Target, a transthyretin/hydroxyisourate hydrolase domain-containing protein from Pseudonocardia: MTLTLRVYDLLHGRPAAEVQARMEYEVDGCWELARVALTDGTGLLTETGPDRHRLPVRIVIDARRYFAAQGVAVTTDEITVDAGTAGPGVSRDVVLQIAPHGYAVWTGHSG

Starting minibinder, 75 residues: MRYYHLRLEIEVGEVRSLREGRARAGYLAARAFALALPRLRRRIRIRINGIEAELISEDGDDRRYRFRQTVTVPV

Predicted complex (target, then binder):
């Protein structure tokens, strides 16, 4: 599976760098942590992993951490994005726009 | 690979009414579409007023709404 996350900071009108995202998959009804990573200077995070199982995948974005580092209070603690089911040759695009009191996320895949 | 499946989710908080929530969501959607999805801009028009809103929390005068839409775009 290849996952691409792009994060934009709508408050400041720029890519959101160093945004923490954790990727999890669901095993037997429980979400298990696969990886934690940060967006780069252009707001990009790309993850490529082995396709062991066909499991649901989610990304949890810590927008509070990002805005708190800038002294900005927010009302949304974490943003959870359903990234679909992992599998061989699966590609997912996630585009997230964050603001202190809301967000917009686009999730896309070819199929 | 004939279709690109796109899901939009918008959440807005600290609004006092559904009308305010839709206005805030419309702003976020317009910004998101203009900044993040240029390859799709000719094929997708987001109409927040037509999307069913879910009230997900209410604390006194402050409300939080969620808007969801799925779009399939031929490629």
């Amino acid at each position: 599976m290849t996952l691409t996350l792009r994060v934009y900071d709508l408050l400041h009108g720029r890519p959101a760098a160093e945004v923490q995202a954790r990727m999890e998959y669901e095993v037997d009804g429980c979400w298990e942590l696969a990886r934690v990573a940060l967006t780069d200077g252009t707001g990009l995070l790309t993850e490529t992993g082995p396709d062991r199982h066909r499991l649901p995948v989610r990304i949890v974005i810590d927008a509070r951490r990002y805005f708190a580092a800038q002294g900005v209070a927010v009302t949304t603690d974490e943003i959870t994005v359903d990234a679909g089911t992992a599998g061989p040759g699966v590609s997912r695009d996630v585009v997230l726009q964050i603001a202190p009191h809301g967000y917009a996320v686009w999730t896309g895949h070819s199929g | 690979m004939r279709y690109y499946h796109l899901r939009l989710e918008i959440e807005v908080g600290e609004v006092r009414s559904l009308r305010e929530g839709r206005a805030r969501a419309g702003y976020l959607a317009a910004r998101a579409f203009a900044l993040a999805l240029p390859r799709l801009r000719r094929r997708i028009r987001i109409r927040i007023n037509g999307i069913e809103a879910e009230l997900i929390s209410e604390d006194g005068d402050d409300r939080r709404y969620r808007f969801r839409q799925t779009v399939t775009v031929p490629v």

The site centred on the target strand from Gly102 to Ser110, which paired with the binder's first strand through backbone hydrogen bonds. The binder's first helix lay over the target's Leu10, Val95, Gln97 and Trp106, with Asp93 and the Thr75 loop nearby. All structures and changes in binding were predicted rather than measured.

## R31A and A32S

The R31A/A32S variant was predicted to bind better than the start, and both changes were kept. On the binder's helix, Arg31 had rested against the target's Leu10, and Ala32 against its Gln97. The replacements only grazed those residues, so the contacts did not explain the gain.

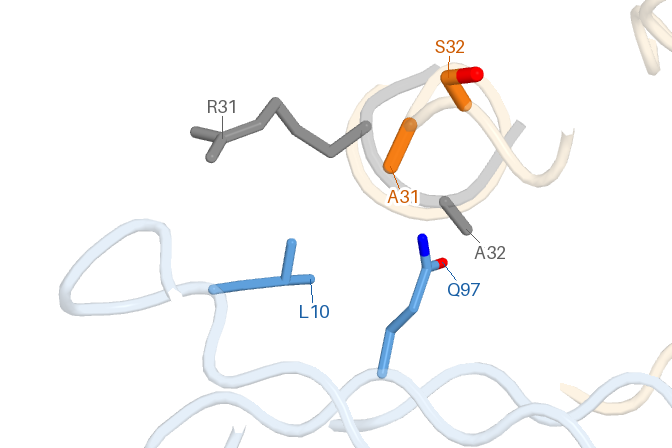
R31A and A32S near the target's Leu10 and Gln97, with old side chains gray, new ones orange and target residues blue. Each close-up shows one of several predicted models, with close polar atoms joined by dashes; the text follows the consensus of the predictions, so the two can differ.

## E9Y and G13Q

E9Y with G13Q produced far weaker predicted binding than the best design so far, with no reliable placement on the target. In the binder's pairing strand, Glu9 had hydrogen-bonded to the target's Tyr103 and touched Val105, while Gly13 paired with His101. Either larger side chain may have crowded the pairing.

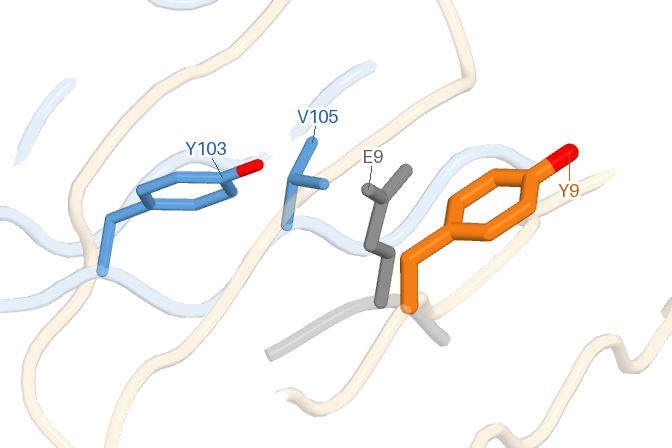
E9Y laid onto the earlier pose, beside the target's Tyr103 and Val105.

## S32L and F33M

S32L and F33M left the modelled hold about as it was, and neither was kept. Leu32 reached from the helix to the target's Val95, Ala104, Val105 and Trp106, but Met33 lost the contact Phe33 had made with Trp106. Hydrophobic gains and losses may have cancelled.

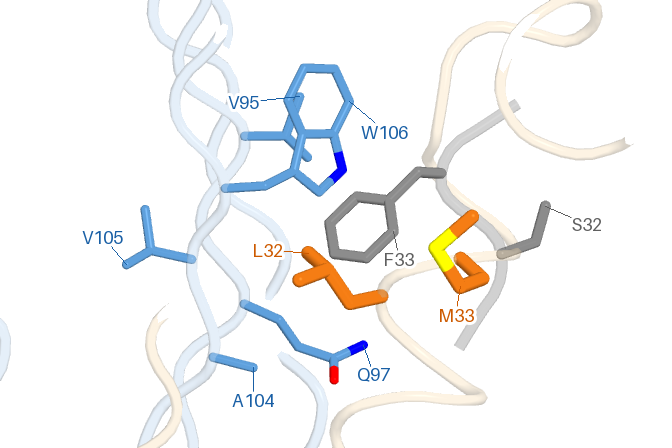
S32L and F33M with the target's Val95, Gln97, Ala104, Val105 and Trp106.

## Y4F and R64T

Where Y4F and R64T were made, predicted affinity fell sharply and the pose became uncertain. Phenylalanine lacked the hydroxyl with which the binder's Tyr4 had bonded to the target's Asp93. Threonine, on the third strand, was probably too short to replace Arg64's bond to the target's Thr75. Either loss could have mattered.

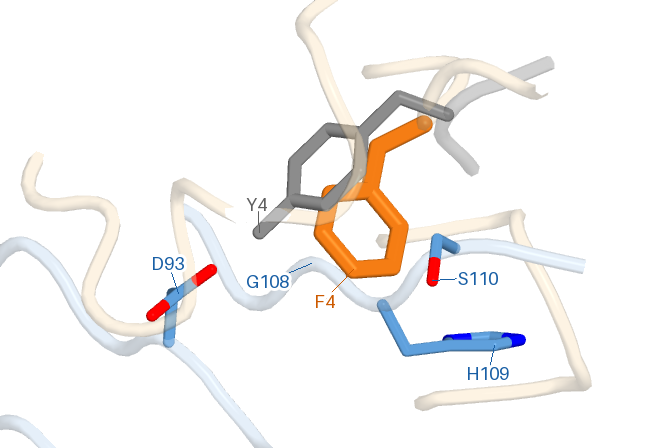
Y4F laid onto the earlier pose, near the target's Asp93 and Gly108 to Ser110.

## M1S and Y3L

M1S with Y3L was a large predicted setback, yielding no dependable complex. The binder's Met1 had made no lasting contact, and Tyr3 had paired with the target's Gly111 through its backbone, as leucine also could. The contacts left this result unexplained.

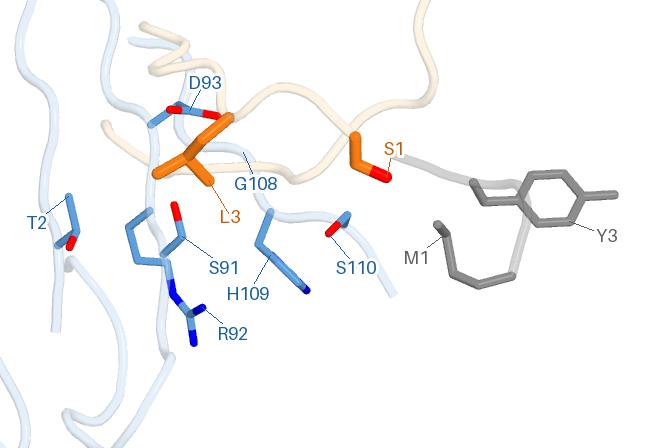
M1S and Y3L laid onto the earlier pose, near the target's Ser91 to Asp93 and Gly108 to Ser110.

## E9A and R39M

The E9A/R39M variant was predicted to bind far worse and could not be placed with confidence. Alanine could not reproduce Glu9's hydrogen bond to the target's Tyr103. In the loop after the binder's helix, neutral methionine could not form Arg39's salt bridge to the target's Asp93.

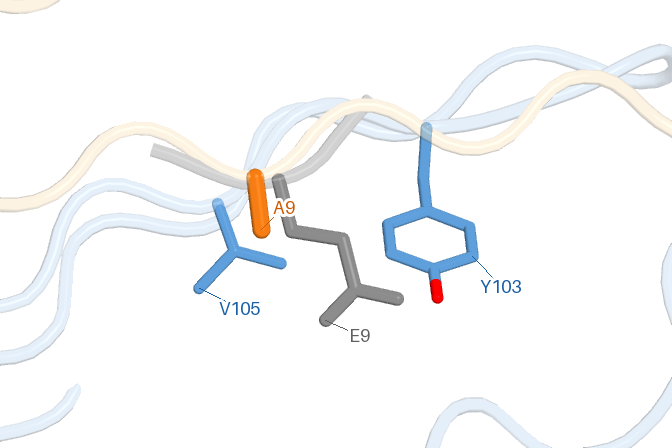
E9A beside the target's Tyr103 and Val105.

## Y4Q and H5I

Y4Q and H5I produced much weaker computed binding, without a trustworthy pose. The binder's Tyr4 had lain along the target's Gly108 to Ser110, and His5 against His109 and Gly111. Removing both rings may have loosened this end of the strand pair.

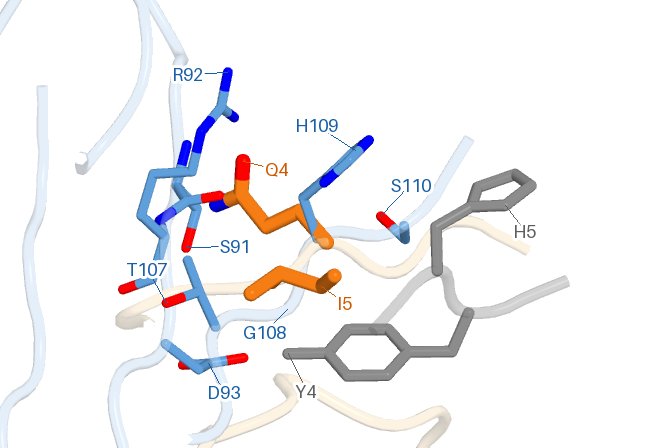
Y4Q and H5I laid onto the earlier pose, near the target's Asp93 and Thr107 to Ser110.

## I10Y and R39E

I10Y and R39E left the predicted hold far looser and the binder's position unresolved. Its Ile10 had sat against the target's Ala104, where tyrosine may have been too bulky. Glu39 also substituted a negative charge for the salt-bridge partner of the target's Asp93, inviting repulsion.

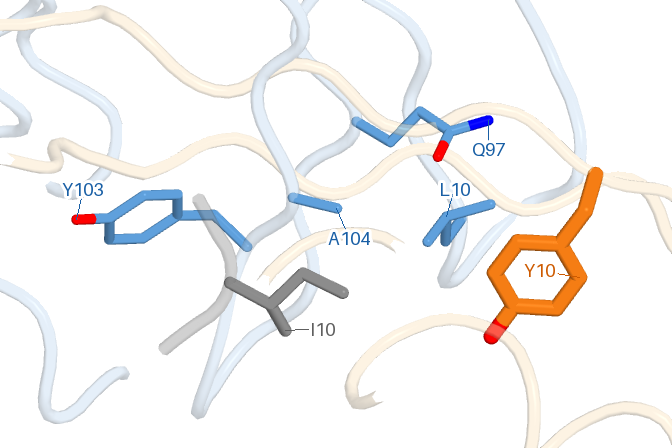
I10Y laid onto the earlier pose, among the target's Leu10, Gln97, Tyr103 and Ala104.

## E9P and E11Q

With E9P and E11Q, predicted affinity dropped steeply and no convincing complex emerged. These binder positions had paired with the target's Val105 and Tyr103, respectively. Proline lacks a backbone NH and distorts strands, making it the likelier culprit, although the milder E11Q was not tested alone.

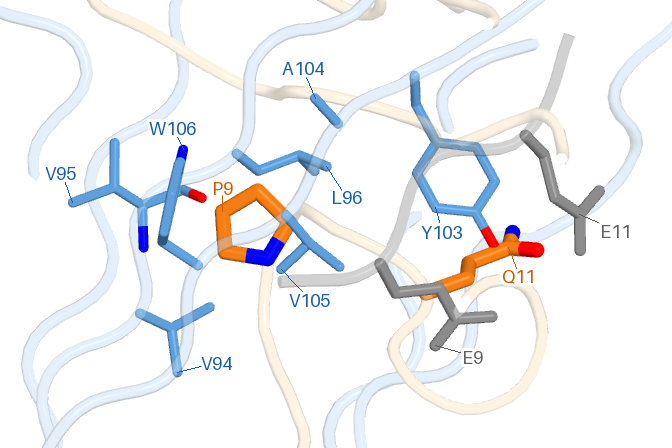
E9P and E11Q laid onto the earlier pose, along the target's Tyr103 to Trp106.

## E14S and R64Y

E14S with R64Y was a major computed setback, and the binding mode was unclear. The binder's Glu14 had touched the target's Thr75 and His101, while Arg64 hydrogen-bonded to Thr75. A rigid tyrosine may have suited this loop less well than flexible arginine, but the changes could not be separated.

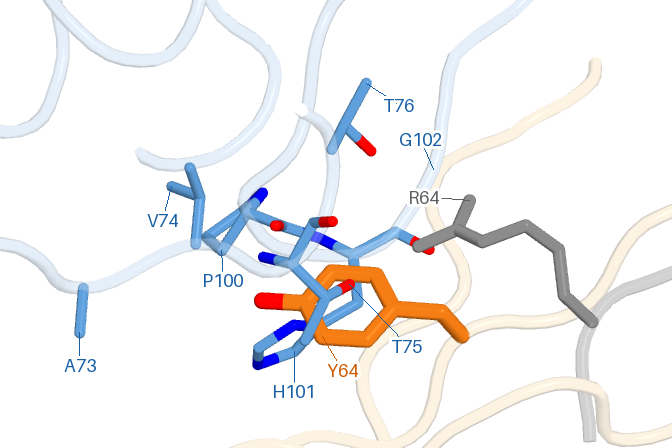
R64Y laid onto the earlier pose, near the target's Thr75, Thr76 and His101.

## R7W and F33Y

The R7W/F33Y variant was predicted to bind far worse. The binder's Trp7 kept the backbone pairing with the target's Thr107 and added contact with His109, while Tyr33 still met Trp106. His5 lost touch with the target's Gly111, but that seemed too little to explain the drop.

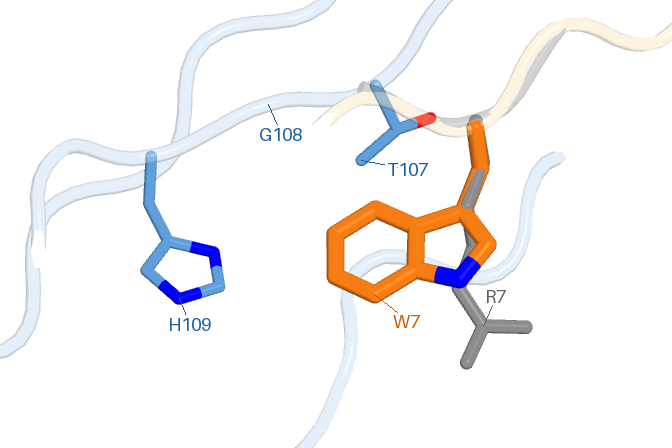
R7W beside the target's Thr107, Gly108 and His109.

## L6T and R39H

L6T and R39H produced far weaker modelled binding and no credible pose. The binder's Leu6 had leaned on the target's Trp106, and threonine offered less hydrophobic surface. Histidine, shorter than Arg39 and mostly neutral, was unlikely to sustain the salt bridge to the target's Asp93.

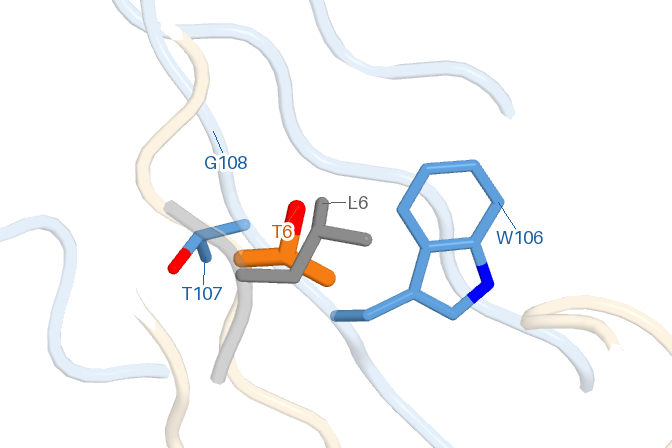
L6T near the target's Trp106, Thr107 and Gly108.

## G13S and L35H

G13S and L35H left the predicted hold tighter, and both were carried forward. Ser13 kept the binder's backbone pairing with the target's His101 and added hydrogen bonds to Thr75 and the His101 backbone; a small hydroxyl seemed to suit this polar corner. On the helix, His35 reached the target's Tyr8, where Leu35 had made no stable contact. Either change could have helped.

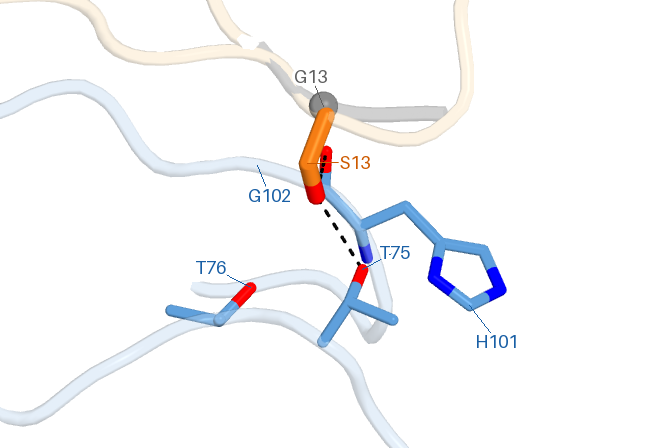
G13S among the target's Thr75, Thr76, His101 and Gly102.

## I10V and E11G

Where I10V and E11G were made, computed affinity fell far below the new best. The binder's Val10 still touched the target's Ala104. Gly11 kept its backbone pairing with the target's Tyr103 but lost the side-chain contact, as did the binder's Leu28. That loss, and glycine's flexibility, may have outweighed removing Glu11's charge from near the target's Asp77.

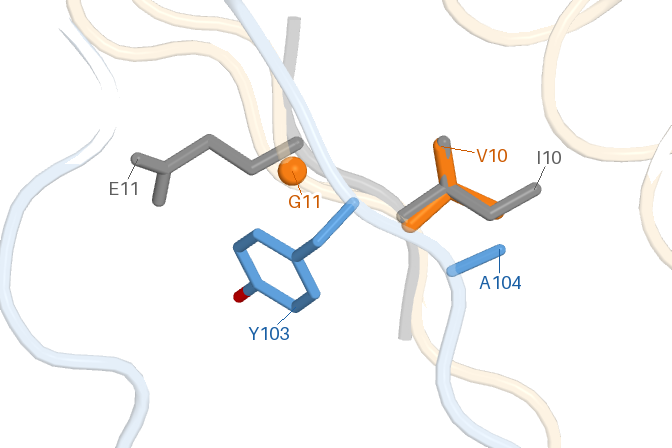
I10V and E11G beside the target's Tyr103 and Ala104.

## E14A and I56V

E14A with I56V was a predicted improvement, and both changes were kept. The binder's Ala14 retained contact with the target's Thr75 but not His101, while Ser13 gained a bond to the Thr75 backbone. Trimming Glu14 may have let the strand settle closer, even as the binder's Phe33 and Leu37 lost contact with the target's Trp106. Position 56, on the second strand, made no consistent contact, though an indirect effect remained possible.

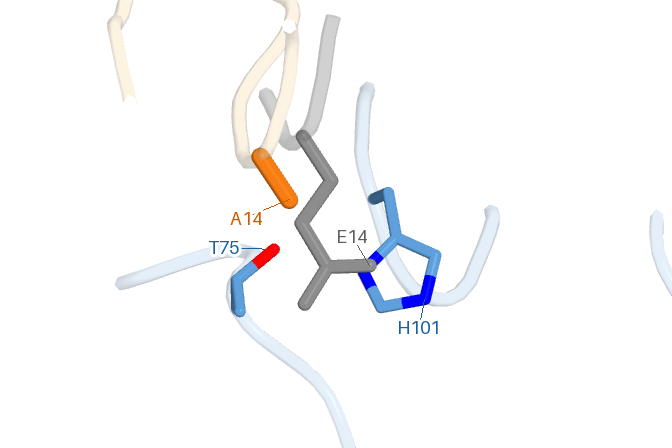
E14A near the target's Thr75 and His101.

## M1S and E11G

The M1S/E11G variant was predicted to bind far worse, with no secure placement. The binder's Met1 had stayed clear of the interface, while glycine again removed the side chain lying against the target's Tyr103. Both changes had appeared in earlier setbacks, so neither could be singled out.

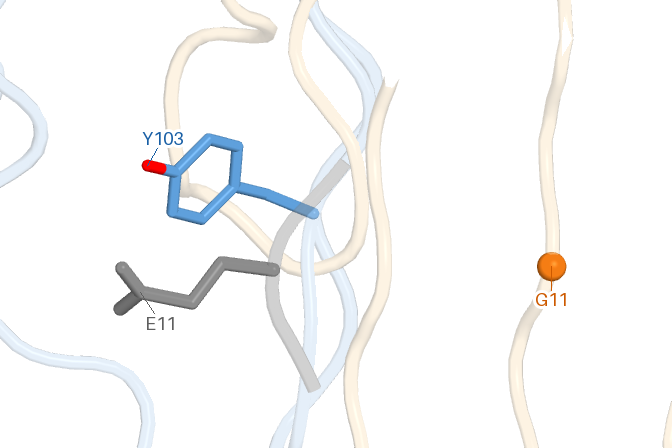
E11G laid onto the earlier pose, beside the target's Tyr103.

## The final design

The best design combined G13S, E14A, R31A, A32S, L35H and I56V. It was predicted to bind far better than the start, with a confidently modelled interface.

Final sequence: MRYYHLRLEIEVSAVRSLREGRARAGYLAAASFAHALPRLRRRIRIRINGIEAELVSEDGDDRRYRFRQTVTVPV

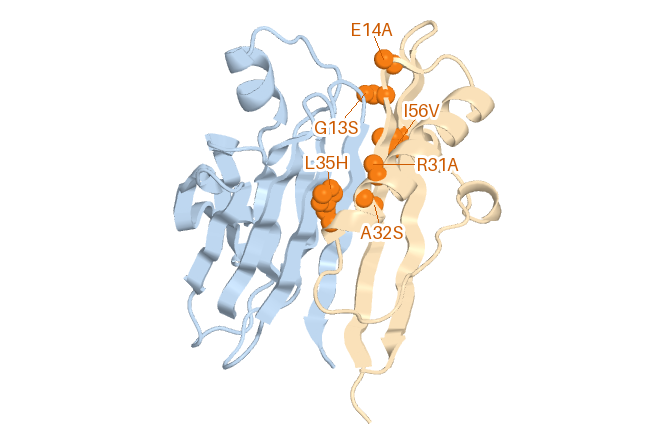
The final complex, with the target pale blue, the binder pale orange and changed side chains as orange spheres.

The predictions favored an unbroken binder strand from positions 3 to 13, paired with the target from Gly111 back to His101. Along it, they favored Glu9 and Glu11 against the target's Tyr103, aliphatic Leu6, Leu8 and Ile10 over its Trp106 and Ala104, and small Ser13 and Ala14 beside its Thr75. The binder's Tyr4 and Arg39 supplied a hydroxyl and a positive charge to the target's Asp93, and Arg64 reached the Thr75 backbone. On the helix, the final model had Ala31 against the target's Leu10, Ser32 bonded to Gln97 and Trp106, and His35 against Gln97.

The predictions disfavored proline or glycine in mid-strand, larger aromatics at binder positions 7, 9 and 10, and replacement of Tyr4, Arg39 or Arg64. Because every change was made in a pair, these remained inferences about individual positions.